# Editing a minibinder against an Alternaria beta-lactamase-like protein

The starting design is an 89-residue minibinder that lays its last strand against a strand of the target, a beta-lactamase-like protein from Alternaria (possibly just one domain of it). All structures and binding effects here are computed; none is measured.

Target sequence: MCALISHPTEGLVLFETGPGKDYPDVWGPQLNDIFARENYCEDHDLDAAIRKTGNDIKDVKAVIMGHLHLDHAGGLEHFRGTDVPIYTHEQELKNAFYSVATKTDLGVYLPTYLQFDLNWKPFHGDGFELNTGLIIRHSPGHTPGLSILQVNLKTSGTWVFTTDQYVIKENYESLATQGWFTRDHASWSRSNQMIHSLQKLTNARLIFGHDRDVLFQYNLAPEYYE

Starting binder: RRYRVRVQAIIKDDDTNTIRVRVIFTDDDDDDEDVITVTGPYRRRRQNNVNVLEITIPDDDDDDLEIRIRIYVDDDDDIIWIDTLRRRR

Computed backbone of the complex, before any changes:
Amino acid sequence: MCALISHPTEGLVLFETGPGKDYPDVWGPQLNDIFARENYCEDHDLDAAIRKTGNDIKDVKAVIMGHLHLDHAGGLEHFRGTDVPIYTHEQELKNAFYSVATKTDLGVYLPTYLQFDLNWKPFHGDGFELNTGLIIRHSPGHTPGLSILQVNLKTSGTWVFTTDQYVIKENYESLATQGWFTRDHASWSRSNQMIHSLQKLTNARLIFGHDRDVLFQYNLAPEYYE
Amino acid sequence: RRYRVRVQAIIKDDDTNTIRVRVIFTDDDDDDEDVITVTGPYRRRRQNNVNVLEITIPDDDDDDLEIRIRIYVDDDDDIIWIDTLRRRR
């Protein structure tokens, strides 16, 4: 899942980047076998996906990462050596680099996607409003630093992009965890409670991380309404 | 320098329709704690029948930022959510 947001003052903002155009070649056979059952039939060329929305990836002003697993961080290659800020929670950045160095998370963090020439801009705490109506919320459980994106549109209301907090709608509706994808079930449950409270208070529309139908609806740049 | 922010205690006063809140700031470097006590009225929101108290505090970590704390309670005065964000001033 990735989402392209046109913000009136920030400009073009990208939430997550997908598996990258070198999938499956960069991932290796073992990782490809693990993720084959996830139905990864997404467009691996982020540049092409953005062009289909009528936009150019070179016009992206900021990238927000929900987490840094390989199937979400592959498109970061397009931003290497640029000044485009890459916002991610500090706990996610720490976990990703620690995991690569120690191999503690079975290689789902790839060094190829975690390069020093990216302009990393970590934040800390429970949430960060990047610009008016663009709120990044720490929602740990799947990973220590997983973050969701809340977008407050003037006319269309509140949208929440959950990434892998909820891979599919049933994770949200049934309160069921993701099994082996959830690293810390207690944190996941607290994050789930926060998101349910947010949804009740805002009537937010939720967009789930790996729901294929939802991805096509939201990869088109949402129009800004005042 | 970075501060962790949490809400420690919430004391409701039904006679005045107010809440009293202890907010704790913990310095990441030395675990020193600063405590702020805030008292404020509930405001009913038209769409959701929700009372809210909002506290805005400067962020000592970054002069350009502030910390917004919103405490949401339902019609039975049960706390629904405590929402803490850093945002640009």

The binder's Arg86 makes backbone hydrogen bonds with target Gly127 and Glu129 and rests against target His124. Leu85 lies on target Gly127 and Ile135, while Val50, Tyr72 and Trp81 gather around Leu201 on a target helix. Arg2 and Asp83 form salt bridges with target Glu90 and Arg137, respectively.

Each design is compared with the baseline, the best design so far. Residues belong to the binder unless marked as the target's.

1. What do Asn48Asp and Arg86His do to recognition of the target? Predicted recognition looks essentially the same, and the baseline stays. On the last strand, His86 keeps arginine's contacts, which is understandable for the backbone hydrogen bonds, since they need no particular side chain. Asp48, in a loop, loses asparagine's hydrogen bond to the backbone of target Leu201. A new salt bridge from Arg70 to target Glu129 may compensate.

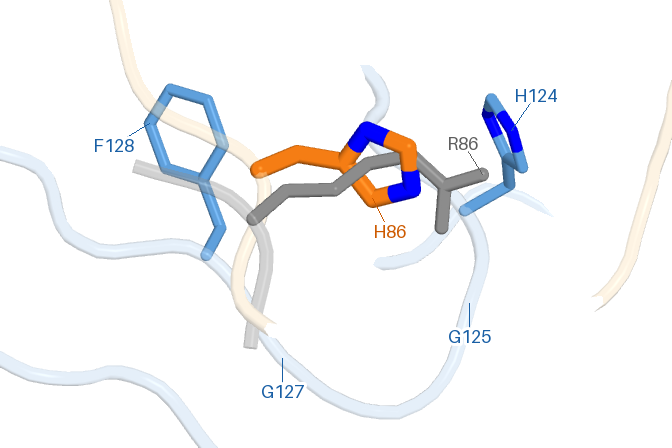
Arg86His beside target His124, Gly125, Gly127 and Phe128, with the old side chain gray, the new one orange and target residues blue. Each close-up shows one of several predicted models, with close polar atoms joined by dashes; the text counts only contacts that most of the models share.

2. If the binder carried Tyr3Asn and Arg45Tyr, would its modelled binding get stronger? Yes, it is predicted to strengthen, and both edits enter the baseline. On the first strand, Tyr3 only grazes target His124, whereas the small, polar Asn3 hydrogen-bonds to it and to the backbone of target Gly125. Tyr45 sets its ring against target Glu223 and Tyr224, where arginine has no lasting contact. Either edit could account for the gain.

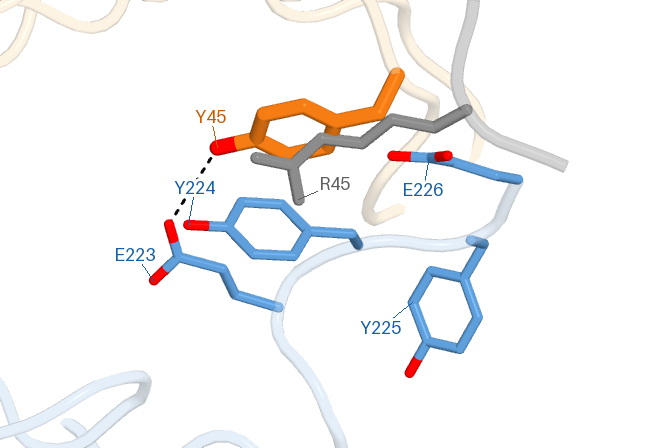
Arg45Tyr near target Glu223, Tyr224, Tyr225 and Glu226, with the old binder overlaid on the new pose.

3. How would Thr56Ile and Arg86Phe change engagement with the target? They strengthen predicted engagement, and both are carried forward. Phe86 preserves the backbone pairing and lies against target Gly125 as well as His124. A flat ring may suit the open surface beside a glycine. Position 56 makes no persistent contact before or after, though an effect of isoleucine within the binder's own strand cannot be excluded.

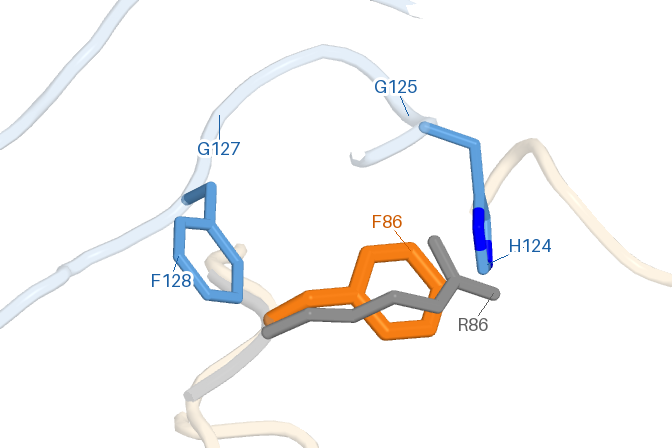
Arg86Phe with target His124, Gly125, Gly127 and Phe128.

4. Would you expect Tyr72Glu and Ile80Glu to help the binder engage? No, they are predicted to hinder it severely, and the model cannot place the binder with confidence. In the baseline, Tyr72 leans on target Leu201 and Ile80 brushes it. Two carboxylates are probably poor neighbours for this nonpolar side chain, but without a reliable pose that remains a guess.

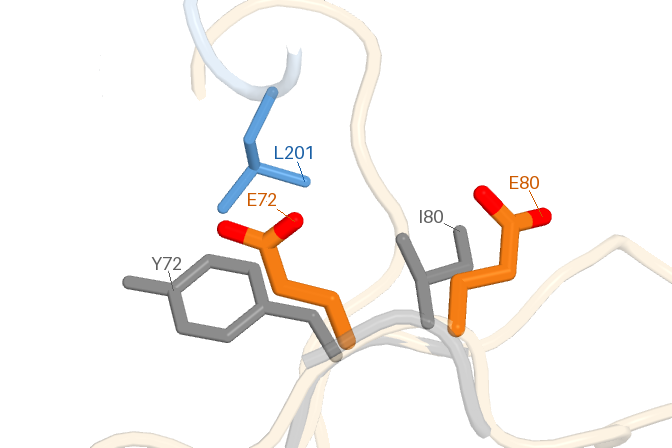
Tyr72Glu and Ile80Glu near target Leu201, with the variant overlaid on the earlier design's pose.

5. Is the binder predicted to bind better with Arg46Phe and Arg87His? No, its predicted binding is worse. Arg87, on the last strand, forms a salt bridge with target Glu129 and a hydrogen bond with target Thr132. The shorter, mostly neutral histidine still touches and hydrogen-bonds to the glutamate but loses both of those links, a plausible cost. Phe46 also gives up arginine's faint contact with target Tyr225.

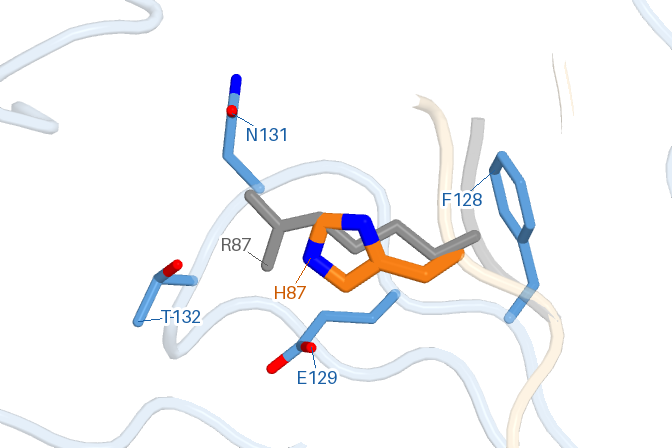
Arg87His with target Phe128, Glu129, Asn131 and Thr132.

6. How does Arg70Phe affect recognition? Predicted recognition suffers badly. Arg70 reaches from the sixth strand to form a salt bridge with target Glu129, while the uncharged phenylalanine finds no stable partner. Arg68 takes up a bridge to the same glutamate without rescuing the design. Because this edit comes alone, it suggests that the positive charge matters specifically at position 70.

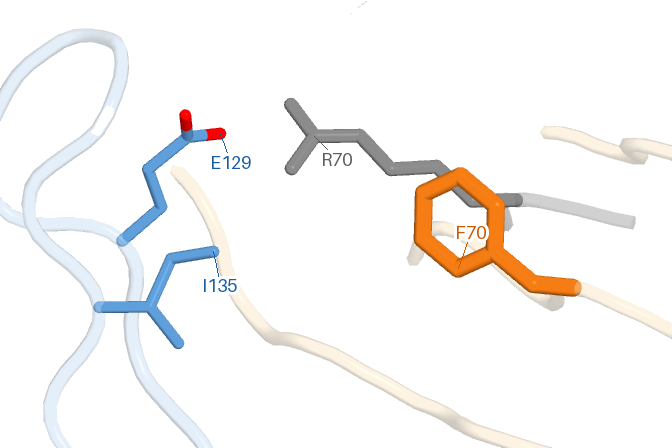
Arg70Phe with target Glu129 and Ile135.

7. With Tyr45Arg and Phe86Arg, would modelled binding get stronger? No, it is predicted to weaken instead. Both edits restore starting residues. Arg45 loses what is by now only a light touch on target Tyr224. Arg86 gains a hydrogen bond to target His124 but no longer covers target Gly125. At least one of the two rings therefore seems useful, although this pair cannot show which.

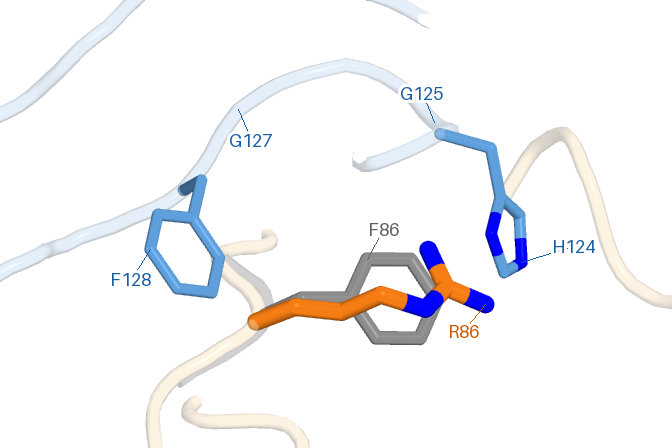
Phe86Arg with target His124, Gly125, Gly127 and Phe128.

8. How would Asp59Tyr change engagement? It strengthens predicted engagement and joins the baseline. Asp59 sits in a loop with no regular target contact, whereas tyrosine's larger aromatic side chain settles against target His124. The first strand gains too: Asn3 hydrogen-bonds to target Glu90 and, through its backbone, to target His124, and Arg4 bonds to the backbone of target Gly125. The new ring appears to help organize this patch, even as Arg1 leaves the histidine.

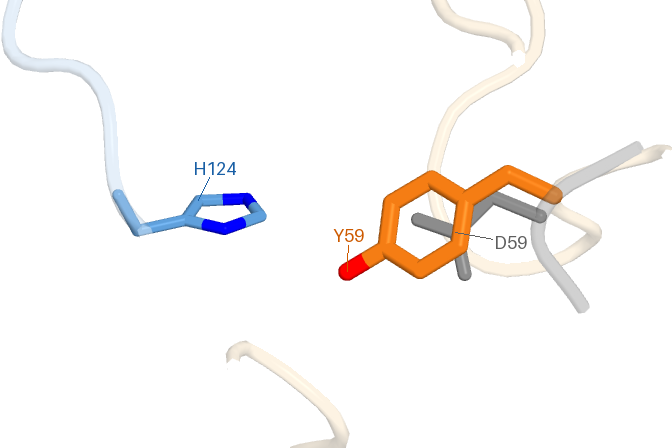
Asp59Tyr beside target His124.

9. Would you expect Ile80Leu to help? No, predicted engagement seems unaffected, so Ile80 stays. Leucine, on the last strand, sits more fully against target Leu201 than isoleucine does. The two are alike in size and hydrophobicity, and the closer contact apparently adds little where other side chains already cover that residue.

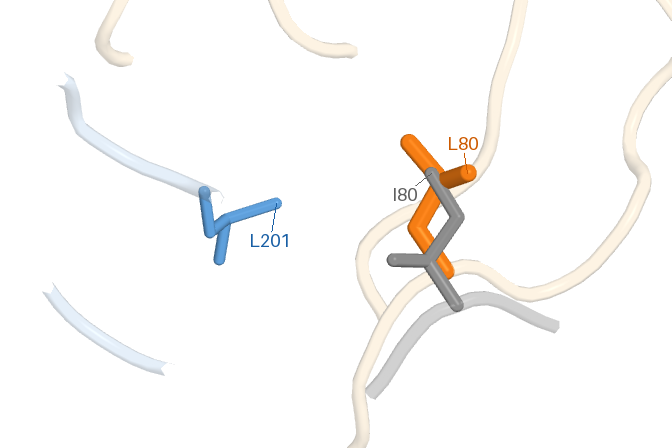
Ile80Leu beside target Leu201.

10. Does the model favor the binder with Arg2Asn? No, predicted binding is worse. Neither arginine nor asparagine at this loop position keeps a contact with the target. Elsewhere, Arg88 loses its salt bridge to target Glu10 and its hydrogen bond to the backbone of target Leu130. The effect looks indirect, and the contacts do not reveal how it arises.

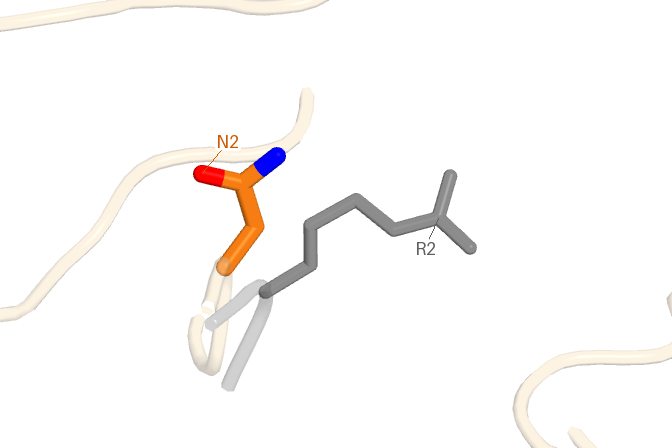
Arg2Asn, with no target residue close enough to be drawn.

11. What happens to recognition with Arg43Ile and Arg68Lys? Predicted recognition falls sharply. Isoleucine's side chain cannot replace the hydrogen bond that Arg43, on the fourth strand, gives to the backbone of target Glu226. Lys68 forms a salt bridge with target Glu129, where the baseline's Arg68 has no steady contact. Meanwhile, Asn3 and Arg4 lose hydrogen bonds around target His124 and Gly125. These losses seem to outweigh the added bridge.

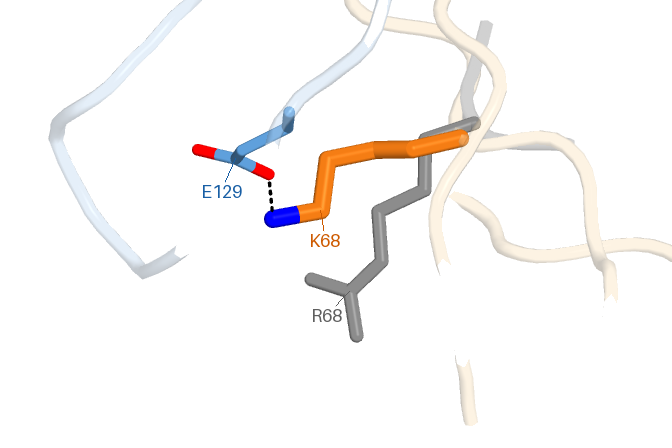
Arg68Lys beside target Glu129.

12. If the binder carried Arg68Lys and Ile80Leu, would modelled binding strengthen? No, it is predicted to weaken. Leu80 again meets target Leu201, and since that edit is neutral alone, suspicion falls on Lys68. The lysine bridges to target Glu129, but Arg87 loses its close fit there and its hydrogen bond to target Thr132, and Arg88 loses its bridge to target Glu10. Another positive group may disturb an already well-served site.

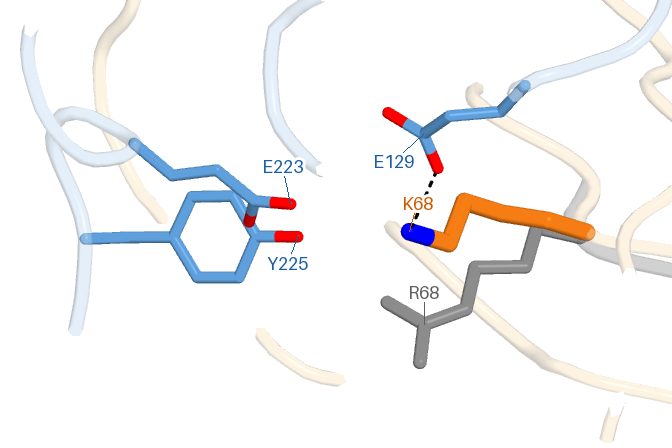
Arg68Lys with target Glu129, Glu223 and Tyr225.

13. How would Tyr59His and Phe86Asp change engagement? They greatly weaken it in the prediction. The smaller His59 hardly reaches target His124. Asp86 retains the backbone pairing but loses phenylalanine's contact with target His124 and Gly125, and it brings negative charge to an acidic stretch of the target. Asn3 also loses its hold on target Glu90 and His124. Stripping this patch probably explains the drop, though the two edits cannot be separated.

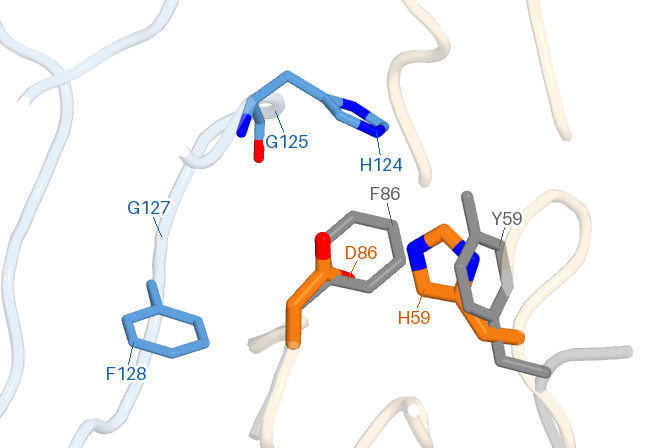
Tyr59His and Phe86Asp with target His124, Gly125, Gly127 and Phe128.

14. Would you expect Arg4Lys and Leu85Phe to help? No, they are predicted to hinder engagement. Arg4 forms a salt bridge with target Asp126 and hydrogen bonds with target His138 and the Gly125 backbone. Lysine keeps the charge but none of these contacts, perhaps because it lacks arginine's broad hydrogen-bonding tip. The bulkier Phe85 stays on target Gly127 but trades target Ile135 for Glu129, a less natural partner for a nonpolar ring.

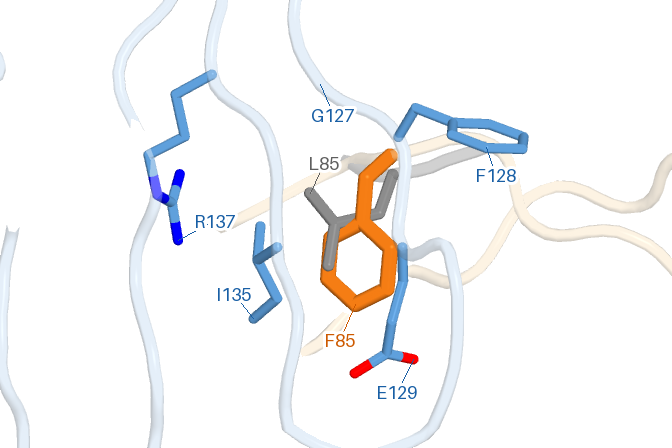
Leu85Phe with target Gly127, Phe128, Glu129, Ile135 and Arg137.

15. Is the binder predicted to bind better with Arg2Thr? No, its predicted binding is far worse. Thr2 gains a hydrogen bond from its backbone to target His124, but neighbouring Asn3 loses its contacts with that histidine and with target Glu90. Since asparagine also fares worse here, Arg2 may help position the binder without steadily touching the target itself.

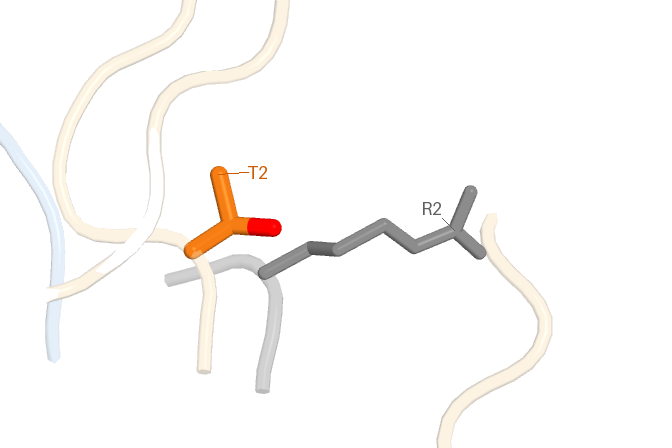
Arg2Thr, with no target residue near enough to be shown.

16. What do Ile80Tyr and Arg88Lys do to recognition? Predicted recognition suffers. Tyr80 loses even isoleucine's slight contact with target Leu201. Arg88, at the end of the last strand, bridges to target Glu10, hydrogen-bonds to target Tyr87 and the Leu130 backbone, and lies against target Phe128 and Leu130. Lysine only skims this site. That is the likelier cause, although neither edit is tested alone.

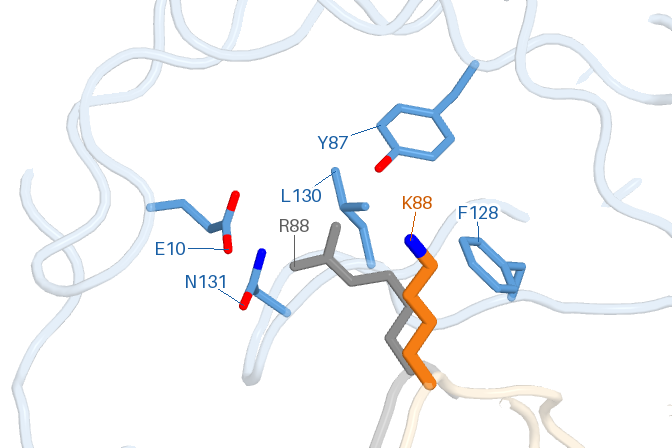
Arg88Lys with target Glu10, Tyr87, Phe128, Leu130 and Asn131.

The best design overall is design 8, which carries Tyr3Asn, Arg45Tyr, Thr56Ile, Asp59Tyr and Arg86Phe. Its predicted binding is far better than the start's, and its interface is modelled with confidence.

Final binder: RRNRVRVQAIIKDDDTNTIRVRVIFTDDDDDDEDVITVTGPYRRYRQNNVNVLEIIIPYDDDDDLEIRIRIYVDDDDDIIWIDTLFRRR

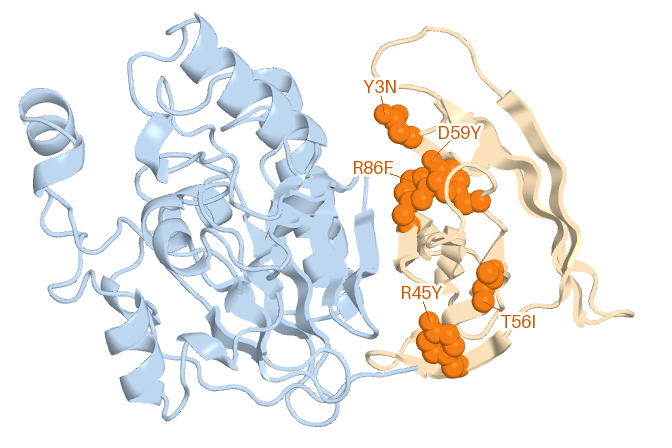
The whole final complex, with the target pale blue, the binder pale orange and side chains that differ from the start as orange spheres.

The predictions favor a binder that pairs its backbone at position 86 with target Gly127 and Glu129 and surrounds target His124 with aromatic rings at 59 and 86 and a small hydrogen-bonding residue at 3. They favor arginines at 4, 70, 87 and 88, facing target Asp126, Glu129 and Glu10, with Arg43 and the indirectly acting Arg2 retained. Hydrophobic contact comes from Val50, Tyr72 and Trp81 on target Leu201 and from Leu85 on target Ile135, while position 80 accepts isoleucine or leucine.

The predictions disfavor losing the arginine at 70 or 2. With less certainty, because these edits come in pairs, they also disfavor acidic side chains at 72, 80 or 86, lysine in place of arginine at 4 or 88, and a lysine at 68 crowding target Glu129.